Q: Which surface of the target, a DCL family protein from Hyphomicrobiales, does this 80-residue minibinder cover?

Target: MARRQDIVIGSEVFTTQAEARARFRSILYKYRLGETIDAADAQFMTLALQRHPEAATKIGSGIQSFQVRAADFGTRCFWVNRVDGTSEKFSFNACYKPASNK

Starting binder: QFFNFNFGGDPEEAFREIMREARRFRRLARRGRIEGLREEARDLGEKAQSLYEVASRLNLSAQMIEELDQLREELHGFLN

Computed backbone of the complex, before any changes:
């Protein structure tokens, strides 16, 4: 069974934050800018986004797809495309790190 | 599109200044001062991006380049 401090996203278990970060980056850099990510990766990202402290706001009307696009400071970023046609960027780091300071 | 600031003479000093600012930002963020820090995160992130874009041409070390990359990602995460 996963240890208490492990990061669990669906069936995937990460024993360190570095492992989780590497997993997200492997997805992020798999695609060209503007590309919609495939169904298998989207399944992982759907579960990951639920962990985001702002998950309800980021998800909004509901998840239709995920896309890789440019964001702040020239970084690559995941964007959620919502069922109502709007989109929003989110940090994958927020999906595995504990909430910022209490 | 691409922000430059003057690296006038010493790119390692520009790096050290950015990292001093990053340490102050992290200290203030731990104190929970979120509203004032969003603007500071944007400004610092743009400085880090500007130096990152030219870092190899200015002979900054691989360690320094990696630190700039991680700082960009950290500040993006703070804002998003």
């Amino acid at each position: 069974m996963a240890r208490r401090q492990d990061i669990v996203i669906g069936s995937e278990v990460f024993t360190t934050q570095a492992e989780a970060r590497a997993r997200f980056r492997s997805i992020l850099y798999k695609y060209r800018l503007g590309e919609t990510i495939d169904a298998a990766d989207a399944q992982f990202m759907t579960l990951a986004l639920q962990r985001h402290p702002e998950a309800a706001t980021k998800i909004g009307s509901g998840i239709q797809s995920f896309q890789v696009r440019a964001a702040d400071f020239g970084t690559r970023c995941f964007w959620v495309n919502r069922v109502d046609g709007t989109s929003e960027k989110f940090s994958f780091n927020a999906c595995y790190k504990p909430a910022s300071n209490k | 599109q691409f922000f430059n600031f003057n690296f006038g003479g010493d790119p390692e000093e520009a790096f050290r200044e950015i990292m001093r600012e990053a340490r102050r930002f992290r200290r203030l963020a731990r104190r929970g001062r979120i509203e004032g820090l969003r603007e500071e995160a944007r400004d610092l992130g743009e400085k880090a991006q500007s130096l990152y874009e030219v870092a190899s041409r200015l002979n900054l070390s691989a360690q320094m380049i990696e630190e700039l990359d991680q700082l960009r990602e950290e500040l993006h995460g703070f804002l998003n």

A: It covers the target's Phe73 loop and nearby strands, reaching the target's helical Arg21 and Arg25. The binder uses its second and third helices and its C-terminus. However plausible they seem, the structures and binding effects here are all computed, not measured.

Q: What happens with valine in place of the binder's Gly45?

A: This second-helix glycine only grazes the target's Phe73. The edit is predicted to weaken binding greatly. No reliable complex emerges, perhaps because valine crowds the ring.

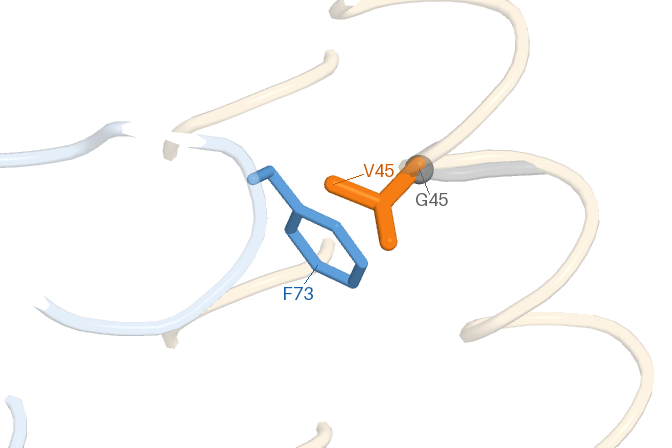
Valine in place of Gly45 beside target Phe73, with the old residue gray, the new orange and the target blue. Throughout, dashed lines are the polar contacts of just the one model drawn; a bond that most other predictions lack is treated as absent in the text.

Q: And leucine in place of the binder's Asn80?

A: This terminal residue hydrogen-bonds to target Asp72, rests against Lys89, and uses its backbone to bond with target His52 and Lys58. The mutant comes out far behind in the prediction. Its placement is uncertain, plausibly because leucine's side chain cannot hydrogen-bond.

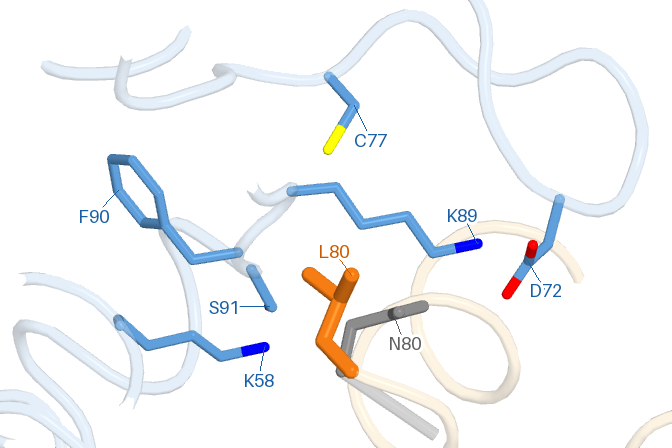
Leucine in place of Asn80, near target Lys58, Asp72 and Lys89.

Q: What about glutamate in place of the binder's Arg72?

A: From the third helix, arginine hydrogen-bonds to the backbone of target Phe73 and lies against that residue and Thr75. The modelled interface deteriorates badly. No dependable arrangement remains, possibly because glutamate cannot donate that bond.

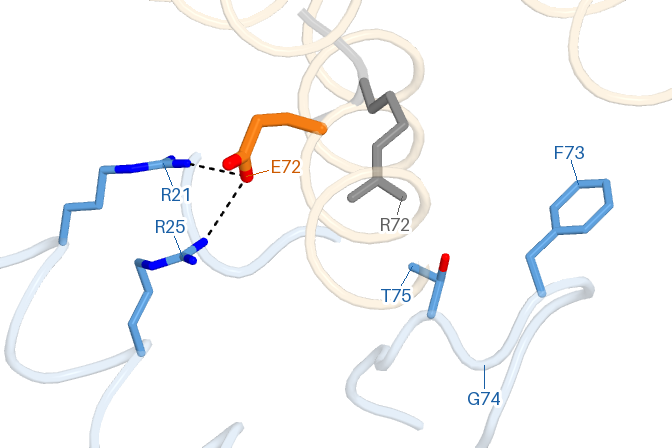
Glutamate in place of Arg72, with target Arg21, Arg25, Phe73 and Thr75.

Q: How does tyrosine in place of the binder's Gln49 fare?

A: The glutamine, on the second helix, leans on target Phe73. This edit is predicted to strengthen binding, and the mutant becomes the running best. Tyrosine contacts both Phe73 and Gly74, so its broad ring probably covers the target loop more fully, although binder Glu73 loses its salt bridge to target Arg25.

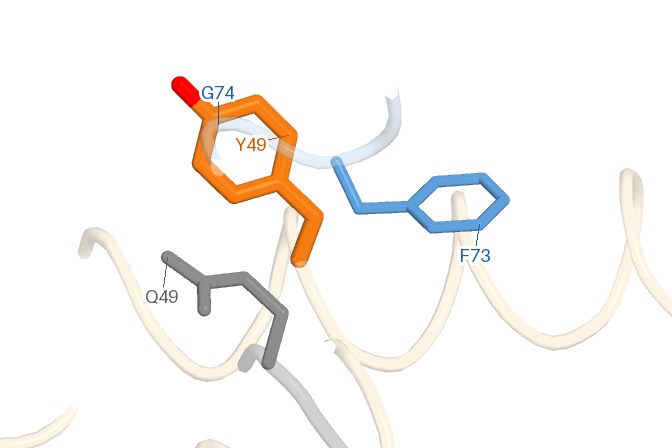
Tyrosine in place of Gln49, beside target Phe73 and Gly74.

Q: Suppose that binder gets arginine in place of Tyr49 and isoleucine in place of Arg72?

A: Both old residues touch target Phe73, with Arg72 bonding to its backbone. The mutant is a much poorer predicted binder. Arg49 now bonds to that backbone but misses target Gly74, while Ile72 merely touches Phe73. The two effects cannot be separated.

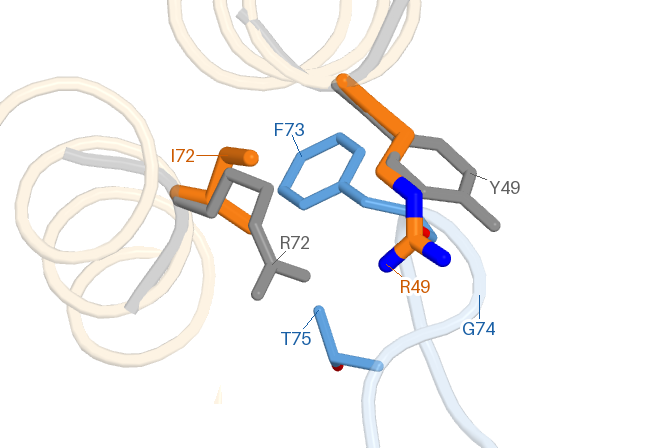
Arginine in place of Tyr49 and isoleucine in place of Arg72, around target Phe73, Gly74 and Thr75.

Q: And just leucine in place of the binder's Arg72?

A: Arginine offers target Phe73 both packing and a backbone hydrogen bond. The edit is predicted to diminish binding sharply. Leucine keeps only the packing, suggesting that hydrophobic contact alone is insufficient here.

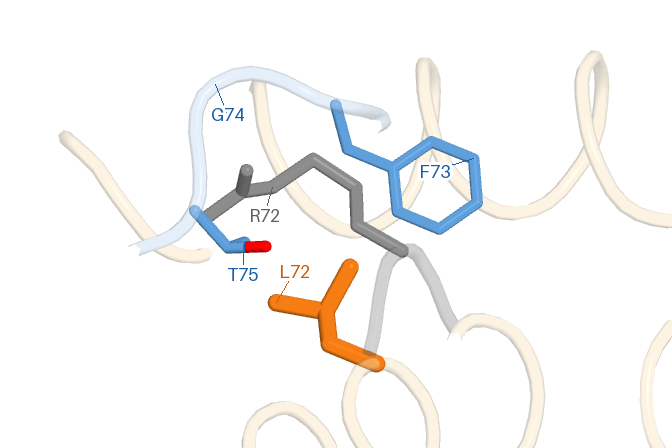
Leucine in place of Arg72, near target Phe73, Gly74 and Thr75.

Q: What does proline in place of the binder's Leu79 do?

A: Leucine sits against target Phe73 from the end of the third helix. The prediction puts this mutant far behind. It has no trustworthy placement; proline probably distorts the helix while removing a hydrophobic contact.

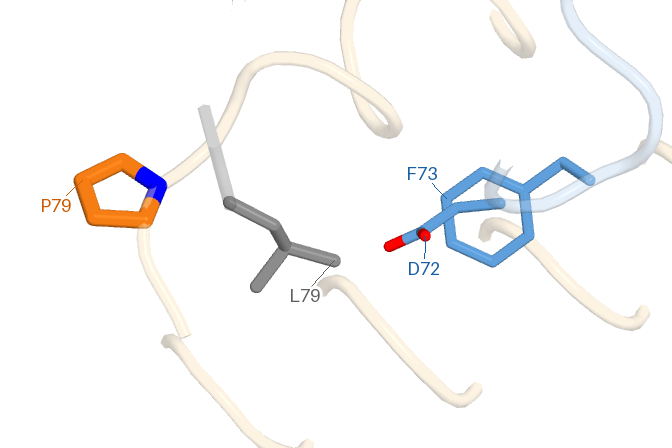
Proline in place of Leu79, beside target Asp72 and Phe73.

Q: How about isoleucine in place of Arg72 with phenylalanine in place of Leu75?

A: Both of these binder residues flank target Phe73. Binding is predicted to weaken greatly. The replacements still touch it, but the backbone hydrogen bond disappears. That loss may explain the result, leaving phenylalanine's own effect unknown.

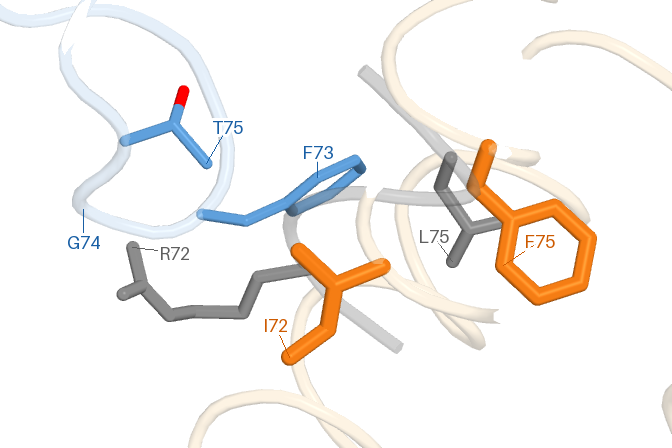
Isoleucine in place of Arg72 and phenylalanine in place of Leu75, by target Phe73, Gly74 and Thr75.

Q: And tyrosine in place of His76 with phenylalanine in place of Leu79?

A: On the binder's third helix, His76 touches target Asp72, Thr75, Cys77 and Ser91, while Leu79 meets target Phe73. The modelled interface deteriorates severely. No convincing complex forms, perhaps because the two larger side chains cannot fit together.

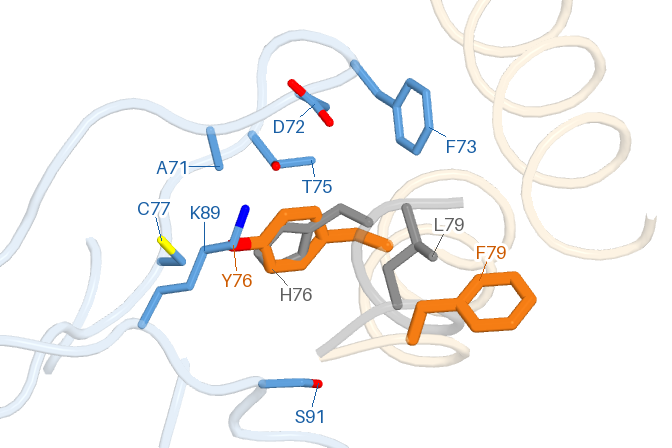
Tyrosine in place of His76 and phenylalanine in place of Leu79, near target Asp72, Phe73, Cys77 and Ser91.

Q: What comes of aspartate in place of the binder's Gly77?

A: This third-helix glycine scarcely reaches target Ser91. The edit is predicted to boost binding and joins Tyr49 in the running best. Aspartate nestles against target Ser91 and Asn93 and hydrogen-bonds to both, apparently engaging a polar patch that glycine leaves unused.

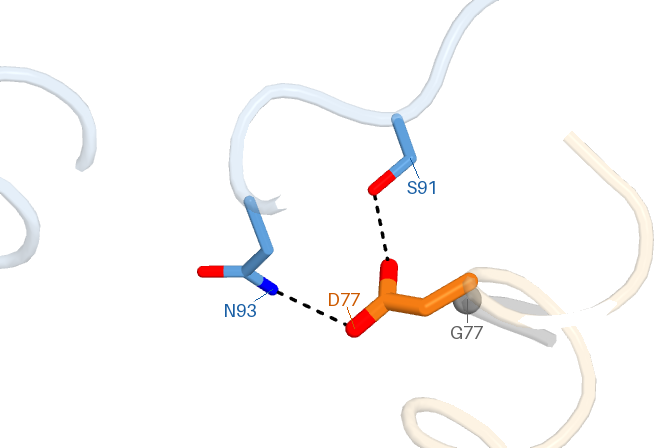
Aspartate in place of Gly77, beside target Ser91 and Asn93.

Q: What if that binder has valine in place of both Arg42 and Arg72?

A: Arg42, on the second helix, just brushes target Phe73, whereas Arg72 bonds to its backbone. This is a far poorer predicted binder, with no settled placement. Losing Arg72 is the likelier cause, though the pair does not isolate it.

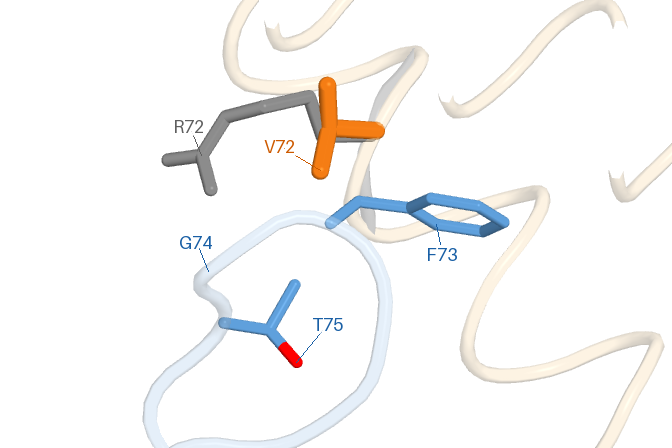
Valine in place of Arg72, near target Phe73, Gly74 and Thr75.

Q: And valine in place of the binder's Ala55?

A: This second-helix alanine has no consistent contact with the target. Predicted binding is essentially unchanged, so the running best keeps alanine. Valine also makes no lasting contact, which probably explains the indifference.

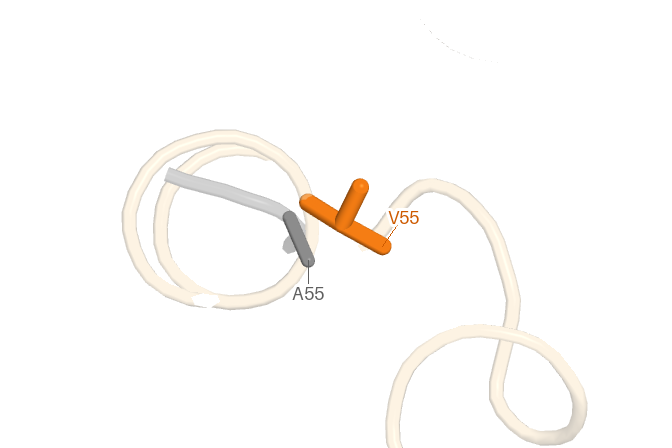
Valine in place of Ala55, with no target residue close enough to show.

Q: How does aspartate in place of the binder's Asn80 do?

A: By now Asn80 hydrogen-bonds to target His52, Lys58, Asp72 and the Ser91 backbone, and touches Lys89 and Phe90. The mutant falls far behind in the prediction. Aspartate forms a salt bridge with target Lys89 but loses those hydrogen bonds, possibly because target Asp72 repels it.

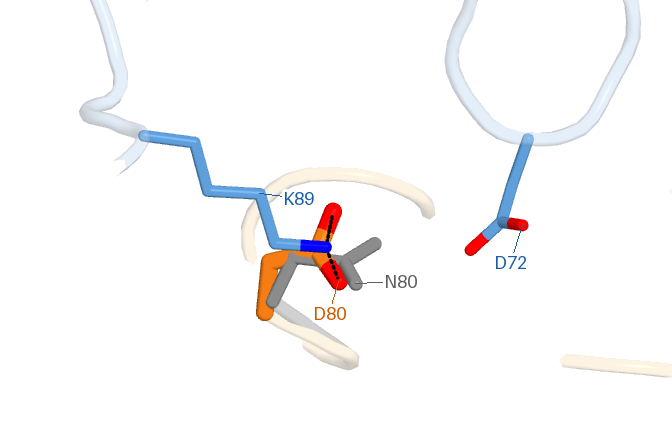
Aspartate in place of Asn80, near target Asp72 and Lys89.

Q: And glutamine in place of the binder's Asn80?

A: Asparagine holds that same polar network around target Asp72. The edit is predicted to diminish binding greatly. Glutamine touches and hydrogen-bonds to target Lys89 alone. It keeps the amide but is one carbon longer, so precise reach seems to matter alongside chemistry.

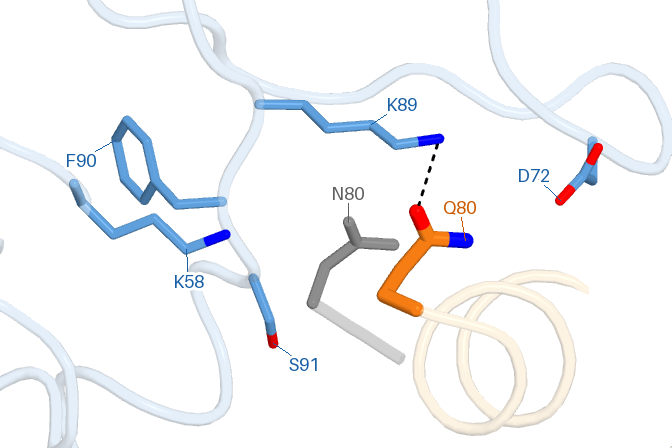
Glutamine in place of Asn80, with target Lys58, Asp72, Lys89 and Ser91.

Q: What about threonine in place of the binder's Arg72?

A: Arginine lies along target Phe73 and bonds to its backbone. The modelled interface deteriorates markedly. Threonine hardly contacts Phe73; though polar, it is probably too short to supply the bond.

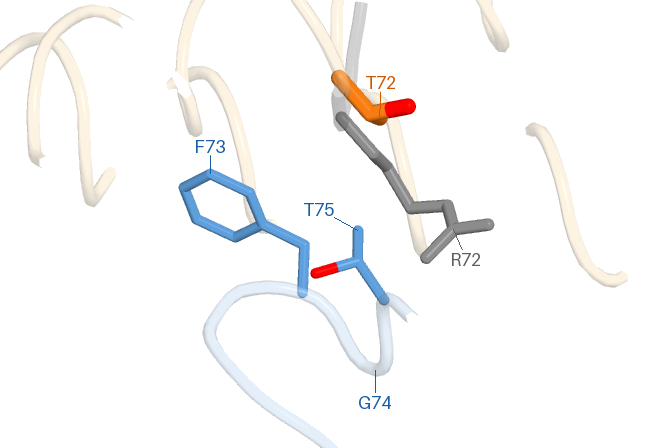
Threonine in place of Arg72, near target Phe73, Gly74 and Thr75.

Q: Suppose the binder takes tryptophan in place of Gly45 and tyrosine in place of His76?

A: Glycine skims target Phe73, and histidine touches target Asp72, Thr75, Cys77 and Ser91. The result is a much poorer predicted binder. Its position is unresolved, and added bulk at either site could be responsible.

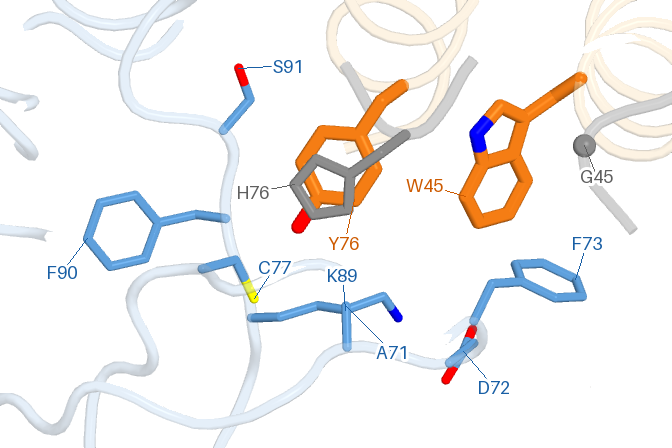
Tryptophan in place of Gly45 and tyrosine in place of His76, with target Asp72, Phe73, Cys77 and Ser91.

Q: And tyrosine in place of the binder's His76 with serine in place of Asp77?

A: Histidine has those same neighbours, while aspartate bonds to target Ser91 and Asn93. The pair is predicted to weaken binding substantially. Yet tyrosine keeps histidine's contacts and adds target Ala71 and Phe73, and serine retains the hydrogen bonds, losing only the packing. The contacts do not readily explain so large a drop.

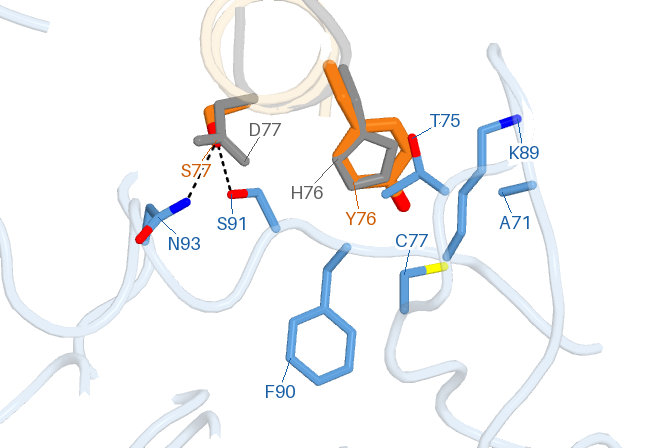
Tyrosine in place of His76 and serine in place of Asp77, near target Ala71, Cys77, Ser91 and Asn93.

Q: What happens with lysine in place of Ala29 and arginine in place of His76?

A: Ala29, on the binder's first helix, makes no regular target contact; His76 rests on target Asp72, Thr75, Cys77 and Ser91. The mutant comes out ahead in the prediction, and both edits enter the running best. The new arginine lies against target Ala71 and Asp72 and hydrogen-bonds to the backbone of the target's own Arg76. Binder Arg72 gains a bond to the target's Gly74 backbone, while Lys29 only grazes target Asn101 and Lys102. The added backbone bonds may help, but neither edit can be credited alone.

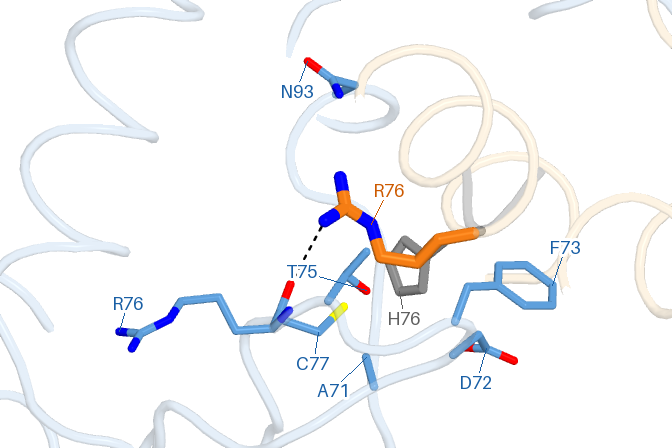
Arginine in place of His76, among target Ala71, Asp72, Phe73 and Arg76.

Q: And serine in place of Asp77 in that binder?

A: Aspartate both touches and hydrogen-bonds to target Ser91 and Asn93. The edit is predicted to diminish binding steeply. Serine keeps the bonds but no longer fits against Ser91. Aspartate's size or charge may matter, though the contacts explain this only partly.

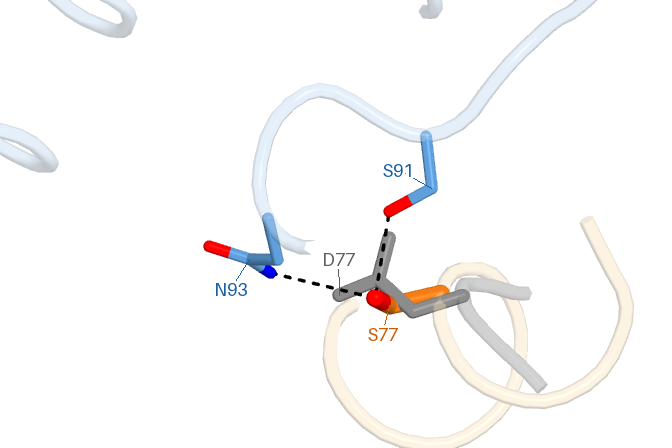
Serine in place of Asp77, beside target Ser91 and Asn93.

Q: Which design is best overall?

A: The one carrying Lys29, Tyr49, Arg76 and Asp77. It is a far better predicted binder than the starting design, with a confidently modelled interface.

Its sequence: QFFNFNFGGDPEEAFREIMREARRFRRLKRRGRIEGLREEARDLGEKAYSLYEVASRLNLSAQMIEELDQLREELRDFLN

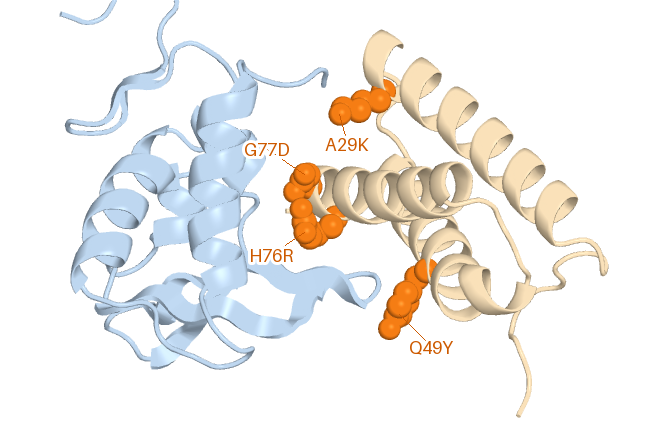
The whole final complex, with the target pale blue, the binder pale orange and side chains that differ from the start as orange spheres.

Q: So what does this target want from a binder?

A: The predictions favor surrounding target Phe73 with an aromatic tyrosine at binder position 49, leucines at 75 and 79, and arginine at 72, whose long side chain both packs and bonds to the loop's backbone. Along the neighbouring polar surface, they favor aspartate at binder position 77 and asparagine at 80. Binder Arg76 is favored at least alongside Lys29, and binder Glu73 pairs with target Arg21 and Arg25, though no edit tests it.

In the binder, the predictions argue against bulk at 45, proline at 79, and shorter, hydrophobic or acidic replacements for Arg72. Tyrosine at 76 fares poorly, but appears only with other edits. Even polar substitutes, such as serine at 77 or glutamine and aspartate at 80, cost much predicted binding, suggesting that these sites need a particular reach and bonding pattern.